# Mutating a minibinder against a TF-B3 domain

The target was a TF-B3 domain-containing protein from Brassicaceae.

Target sequence: MIHRSLTDSDLCYGGPLNLPKRDFESYILPEMENVMVQNLGSSNGVEVKIHILEEGYEADDYTITLIKKTSYKFIAGWSNIAKAKGYITGDEIGLLWDKIAEKFFLRLIK

Starting minibinder: MHLTVESSTVSPDGTSLTLTGRVEADEGVVILRVELGGITDDAERNYARAFDRLLDLFEDYERREAERAARQ

Structure prediction before any mutation:
């Protein structure tokens, strides 16, 4: 599971969430399908599902774009999630790719 | 430390869902298992509920290991 402590720039409107390259390549890439991994470097990236784990029983998945440039990042949709869930600077999130469900799971960590 | 979901199995009588996770840590491998009873016909919701419990176990394990290492 990748851990991120959110900064002001992570919460900017329309801004991306950067994912640590070493953690992503160590924990997430080995569990992804090869075709998806190849498409991460494309100009448009790859649309993926992300499920937000919270006690409110919201089961809805979000769609977000994952892209590889010099590092990995969520673009197009991240700031909407952060706004909808009310994340603030200093919040810690945990992120995990689940190869069985073929989606990301995200949890706010205290 | 790293958690991988290895398997998801519905019981033969259809009443429970078992998730098995593998935790790779510096000193070895730990297997976490969650059995969620009273599952419904909403498979995605059943899975999300079971996964939420698996992460609770993982985070508790991760926290306890961090505390143990800090005291050595």
């Amino acid at each position: 599971m990748i851990h991120r402590s959110l900064t002001d720039s992570d919460l900017c409107y329309g801004g991306p969430l950067n994912l640590p390259k070493r953690d992503f390549e160590s924990y997430i890439l080995p569990e992804m399908e090869n075709v998806m991994v190849q498409n991460l470097g494309s100009s448009n990236g790859v649309e993926v599902k992300i499920h937000i784990l919270e006690e409110g029983y919201e089961a809805d998945d979000y769609t977000i774009t994952l892209i590889k440039k010099t590092s990995y990042k969520f673009i197009a949709g991240w700031s909407n999630i952060a706004k909808a869930k009310g994340y603030i600077t200093g919040d810690e999130i945990g992120l995990l790719w689940d190869k069985i469900a073929e989606k990301f799971f995200l949890r706010l960590i205290k | 430390m790293h958690l991988t979901v290895e398997s998801s199995t519905v019981s033969p009588d259809g009443t429970s869902l078992t998730l098995t996770g593998r935790v790779e840590a510096d000193e070895g491998v730990v297997i976490l298992r969650v059995e969620l009873g009273g599952i419904t016909d909403d498979a995605e919701r059943n899975y999300a509920r079971a996964f939420d419990r698996l992460l609770d176990l993982f985070e508790d394990y991760e926290r306890r290991e961090a505390e143990r290492a800090a005291r050595q």

All structures and changes in binding described here were computed rather than measured.

## The binder's first strand and helix

Incorporating T4S and L55V was predicted to leave affinity about the same. The starting binder had no reliable placement on the target, whereas here S4, on the first strand, hydrogen-bonded to target E31, and V55, on the helix, lay against target R107. The starting sequence remained the working design.

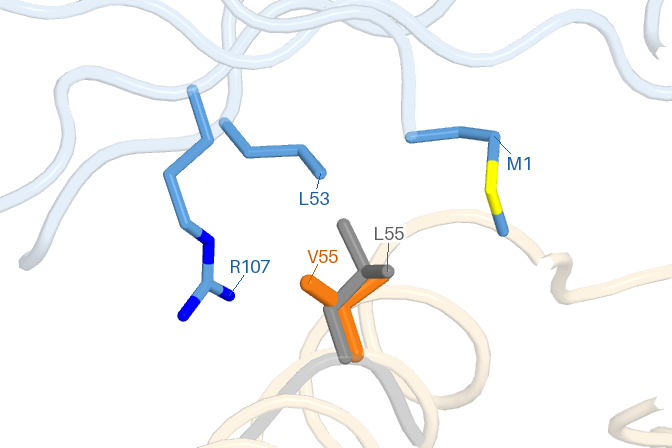
L55V beside target M1, L53 and R107, with the old side chain gray, the new one orange and target residues blue. Dashes in these pictures mark polar contacts in a single prediction; the description keeps to bonds found in a majority of the models.

The helix variant Y47M/F51R/E59D had weaker predicted binding than the working design. It gave up aromatic rings that could bury surface, but neither binder was placed reliably enough to confirm that explanation.

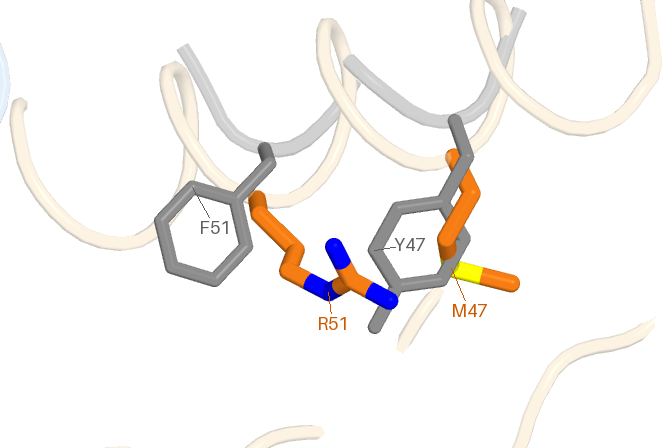
Y47M and F51R, with the old binder laid onto the new pose.

Checked in silico, E6W in the strand with Y47H and A48T in the helix looked like a downgrade. Its placement was uncertain, so no contact explained the loss.

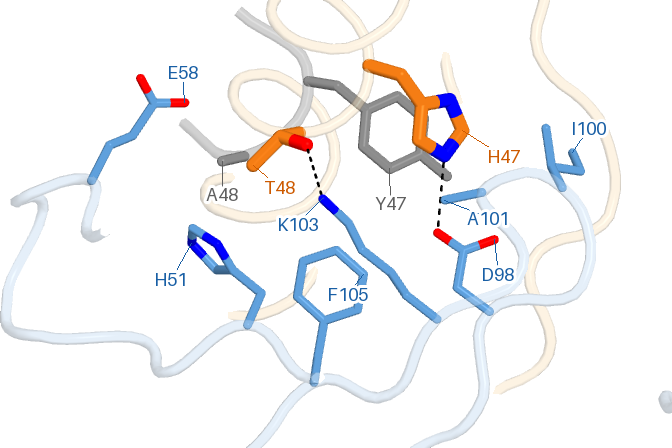
Y47H and A48T near target H51, D98, K103 and F105.

Adding A69R, late in the helix, was not expected to alter affinity. The extra positive charge left the binding mode unresolved, and the mutation was dropped.

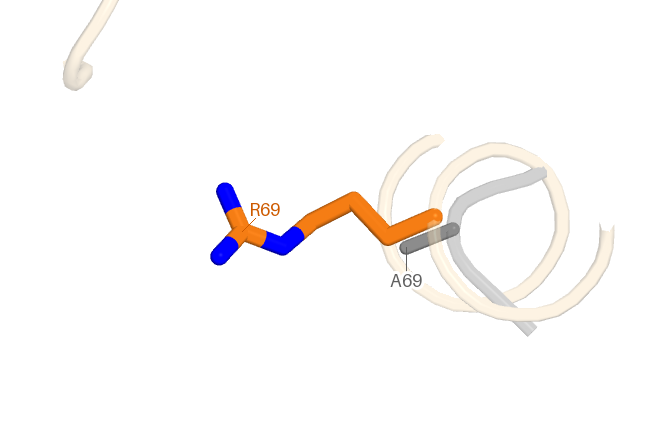
A69R, with no target residue close enough to draw.

For the L55A/F58Q variant, modelled binding was weaker than the working design's. Both mutations removed hydrophobic surface from the helix, a possible cause that the uncertain structures could not establish.

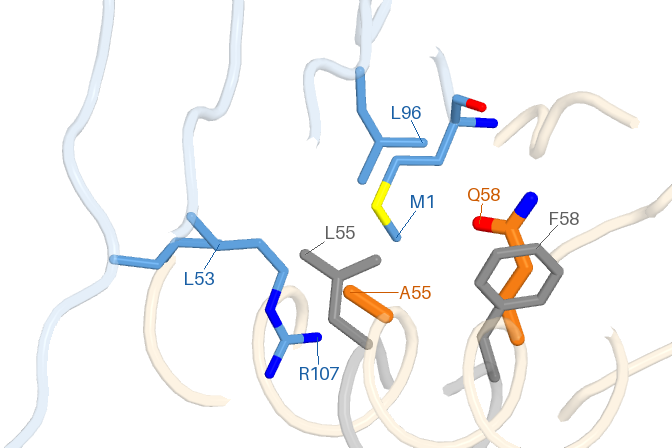
L55A and F58Q near target M1, L53, L96 and R107.

In silico, V5E with E59V came out as a step down. The strand gained an acid and the helix lost one, again without interpretable contacts.

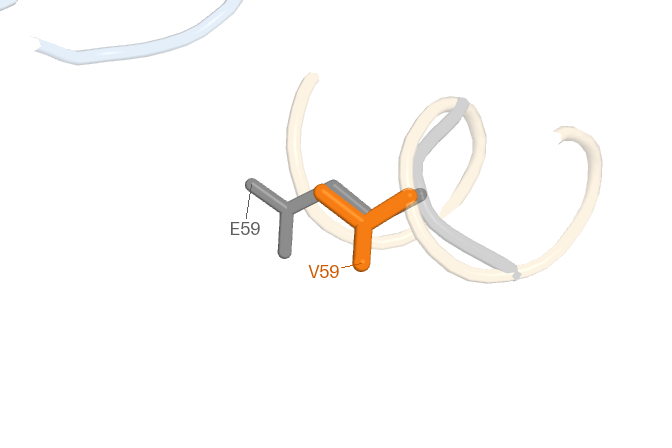
E59V, with the old binder laid onto the new pose.

## Helix position 48 and the strand edge

Introducing A48N was predicted to boost affinity, and this variant became the working design. The binder now took a defined position, with N48 resting against target H51 and hydrogen-bonding to target H51 and K103. Unlike alanine's methyl group, an amide can donate and accept hydrogen bonds, which probably anchored the helix at this polar patch.

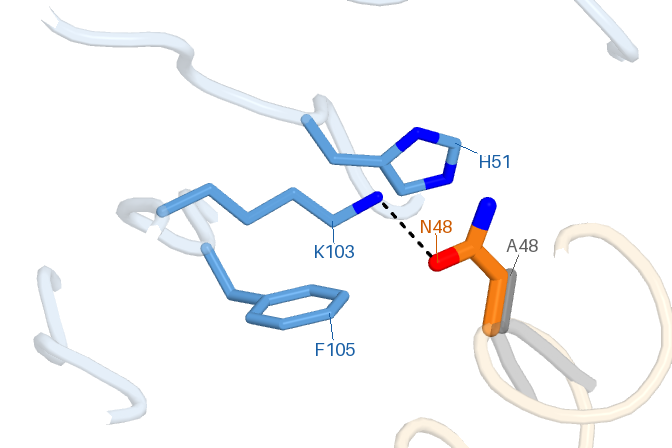
A48N beside target H51, K103 and F105.

The M1R/N48R variant was computed to bind far more weakly than the working design, and it lost the defined placement. Binder M1 had only grazed target M1 and Y27, so suspicion fell on N48R, which replaced the hydrogen-bonding amide with a long cation near target K103. Neither mutation was tested alone.

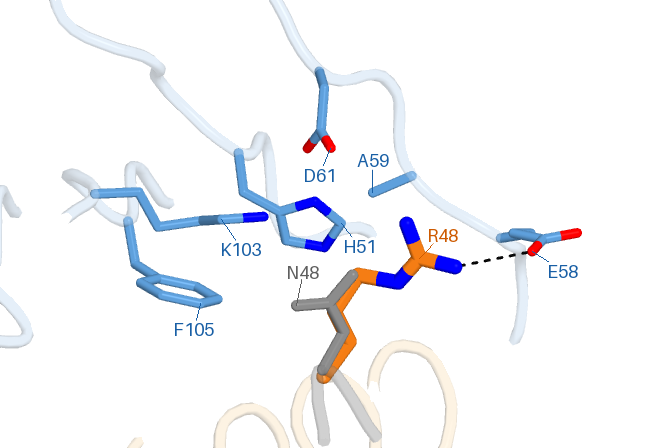
N48R near target H51, E58, D61 and K103.

Modelling L3A with E6V suggested a downgrade. In the strand, L3 had nestled against target L96, which the short A3 scarcely reached, while position 6 only brushed target I100 either way. The hydrogen bond from N48 to target H51 also went, as did packing of V5 with target I100 and E59 with target M1, suggesting a wider loosening.

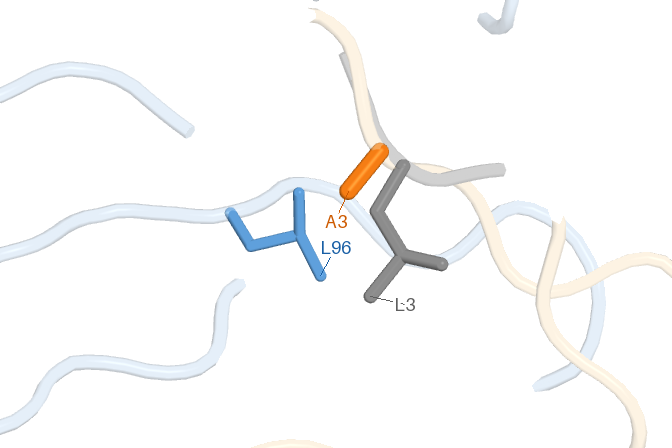
L3A beside target L96.

## The middle and far end of the helix

Incorporating V5I, Y47R and L55F was predicted to reduce affinity, and left no dependable placement. Previously, V5 had contacted target D98 and I100, and L55 target M1 and R107. Y47 had hydrogen-bonded to target D98 while lying among target I100, A101 and F105. Arginine probably suited that largely nonpolar site poorly, although added bulk at 5 or 55 may also have hurt.

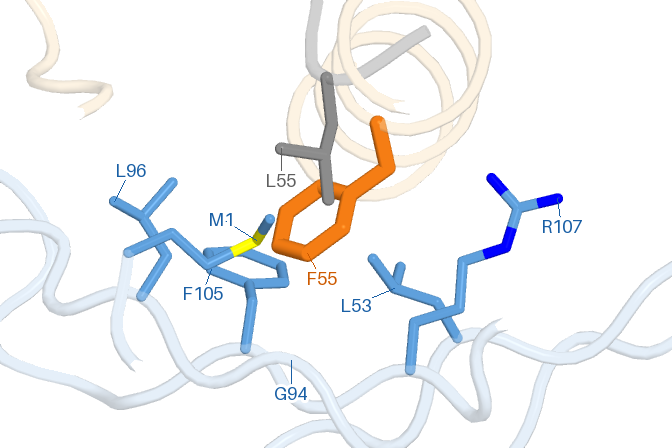
L55F near target M1, L53, L96 and R107.

Predicted binding of the F51M/D56T variant was far stronger than that of the working design, which it replaced. M51 kept the ring's contacts with target L96, D98 and F105 but not L53, and T56 exchanged a salt bridge with target R107 for a hydrogen bond. E62 gained a hydrogen bond to target H3, while D52 stopped packing against target L53, and L55 against target R107. Flexible methionine may have let the helix seat better, but the credit belonged to the pair.

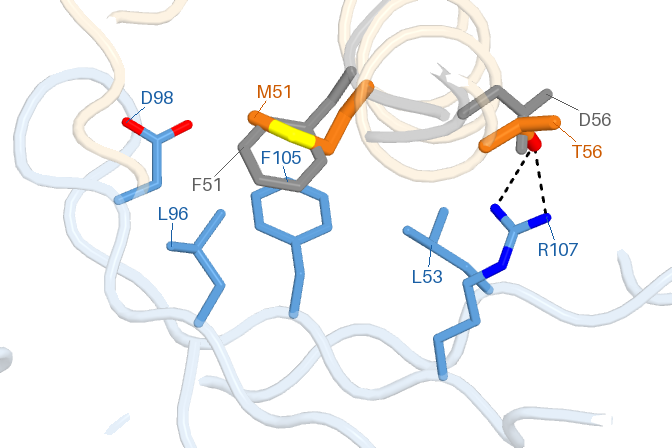
F51M and D56T beside target L53, L96, D98, F105 and R107.

Checked in silico, L3I with T56K looked like a wash and was not kept. Position 3 only skimmed target M1 and L96 before and after. K56 lay against target R107 instead of hydrogen-bonding to it, bringing like charges together, and a backbone hydrogen bond between D52 and that arginine disappeared. The new packing may have offset these costs.

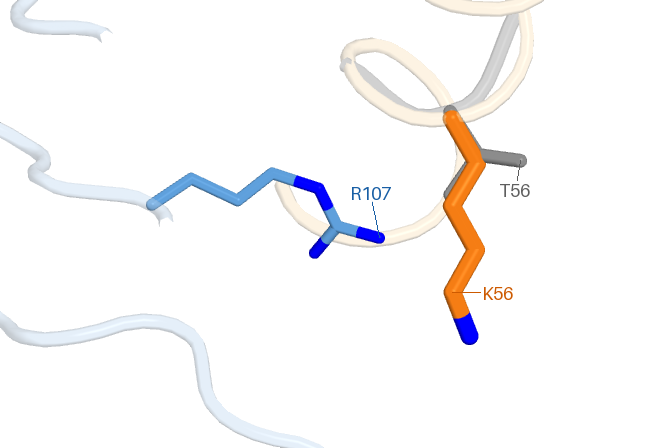
T56K beside target R107.

Introducing E62D was expected to make little difference to affinity, so E62 stayed. The shorter acid lost its hydrogen bond to target H3, and E59 no longer packed against target R107, suggesting that neither contact contributed much.

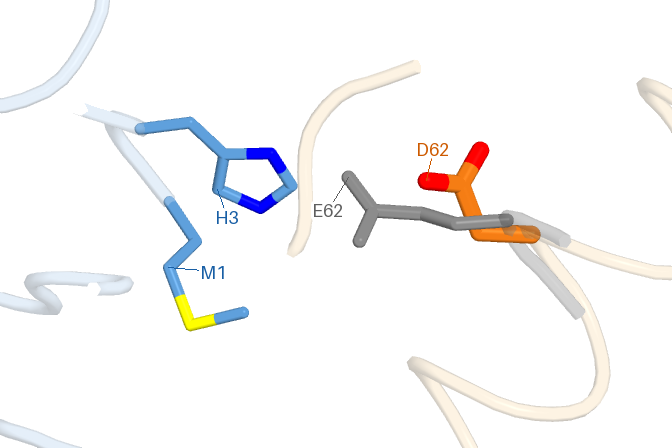
E62D near target M1 and H3.

## The strand and helix together

The V5T/E59L variant showed stronger computed binding and became the working design. T5 kept valine's contact with target D98, added a hydrogen bond to it and reached target I100, while T4 met target E31. L59 gave up a salt bridge with target R107 but still lay against target M1 and R107, and now I109. A small hydroxyl beside an acid and a leucine on nonpolar surface were both plausible contributors.

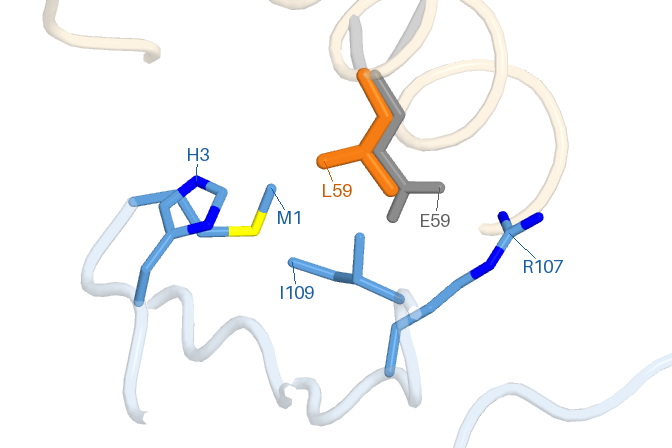
E59L near target M1, H3, R107 and I109.

Modelled together, Y47F, L55F and L59V looked like a large downgrade. F47 kept tyrosine's packing but lacked the hydroxyl that bonded to target D98, and the shorter V59 reached only target I109. F55 spread beyond target M1 and L53 to G94, L96 and R107, yet T4 left target E31 and the backbone hydrogen bond between D52 and target R107 broke. The ring's wider reach may have meant crowding rather than a better fit.

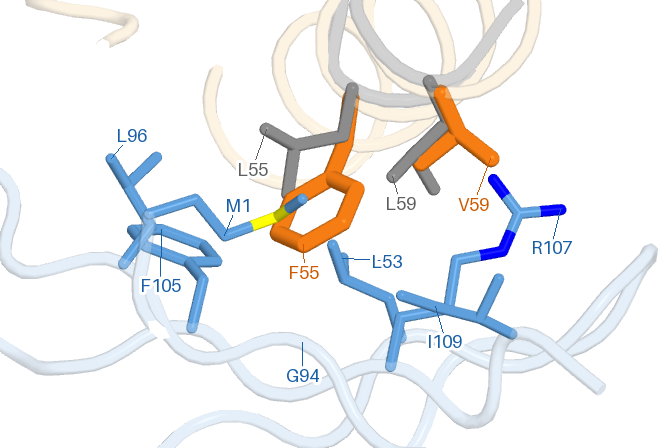
L55F and L59V near target M1, L53, L96, R107 and I109.

Combining S7L, Y47F and N48Q was predicted to cut affinity sharply, and the placement became uncertain. S7 had hardly met target I100, so likelier causes were losing Y47's hydrogen bond to target D98 and lengthening the amide that fitted target H51 and K103.

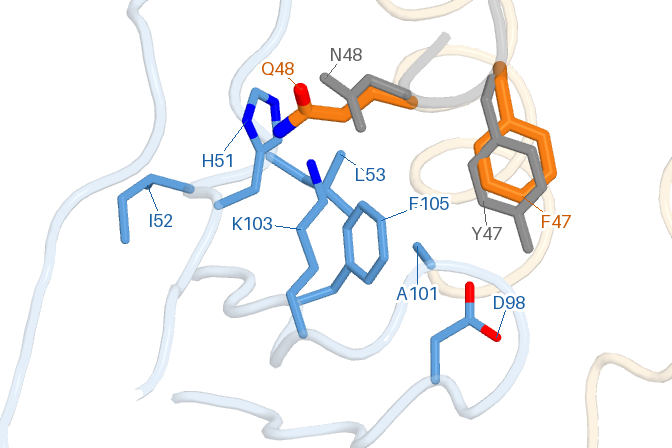
Y47F and N48Q near target H51, D98, K103 and F105, with the variant laid onto the earlier design's pose.

For M1S/D52L/L55V, modelled binding was stronger than the working design's, and all three mutations were carried forward. Binder position 1 lost only a glancing contact with target Y27. L52 surrendered the salt bridge and backbone hydrogen bond with target R107, kept target L53 and added target E55. V55 retained target M1 and L53 and gained target R107. Elsewhere, M51 reached target L53, and T5 traded contact with target I100 for a backbone hydrogen bond to target K99. Better nonpolar packing around target L53 may explain the gain, though L55V had brought none earlier alongside T4S.

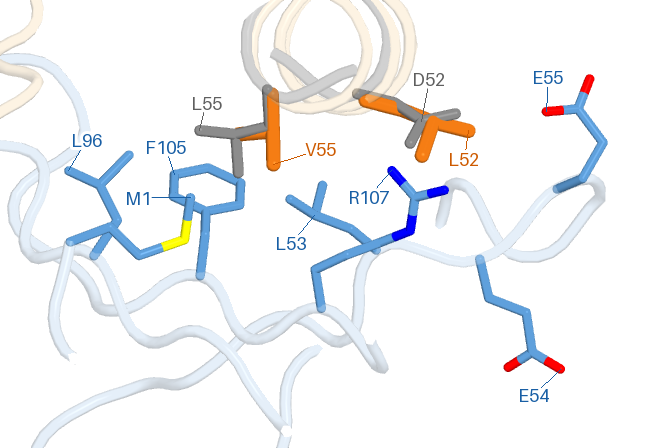
L55V and D52L near target M1, L53, E55 and R107.

## The rim and outer surface

In silico, E35N with D60E looked neutral and was set aside. Neither position, on the third strand and the helix respectively, held a lasting contact with the target before or after.

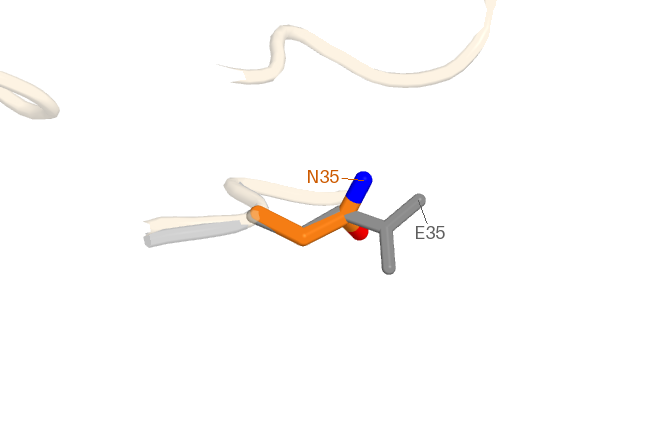
E35N, with no target residue close enough to draw.

Incorporating T5R and E44H was predicted to reduce affinity greatly. R5 formed a salt bridge with target D98 but lost threonine's hydrogen bonds to target D98 and K99. On the helix, E44 had sat near like-charged target D61 while forming a salt bridge with target K103, whereas H44 hydrogen-bonded to both. Although L52 gained target E54, packing was lost between T4 and target E31, Y47 and target I100, and M51 and target L53. Locally attractive pairings may thus have disturbed the wider fit.

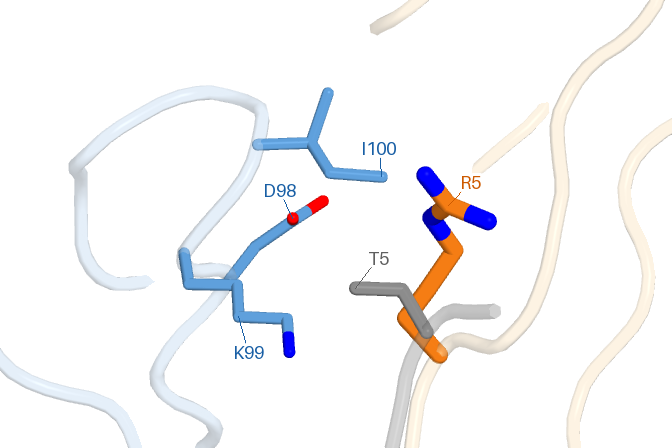
T5R beside target D98, K99 and I100.

## The whole interface

The best design carried M1S, V5T, A48N, F51M, D52L, L55V, D56T and E59L. It was predicted to bind far better than the start, through a confidently modelled interface.

Final sequence: SHLTTESSTVSPDGTSLTLTGRVEADEGVVILRVELGGITDDAERNYNRAMLRLVTLFLDYERREAERAARQ

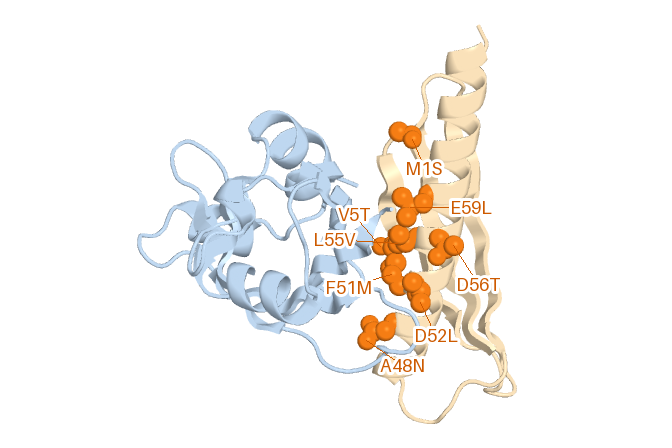
The final complex, with the target pale blue, the binder pale orange and side chains that differ from the start as orange spheres.

The predictions favored a helix face of aliphatic or flexible nonpolar side chains, with M51, L52, V55 and L59 covering target M1, L53, L96, F105 and I109. Beside target R107, they favored neutral residues, including the hydrogen-bonding T56, over the original acids. Polar anchors completed the site: a short amide at 48 for target H51 and K103, tyrosine at 47 for target D98 and its nonpolar neighbors, and a small hydroxyl residue at 5 for target D98 and K99. Changes at 35, 60, 62 and 69 mattered little.

The predictions disfavored variants that put long or charged residues at 5, lengthened N48, replaced Y47, or placed alanine or phenylalanine at 55. Among the gains, only A48N was isolated, so the other preferences remained inferences from mutations made together.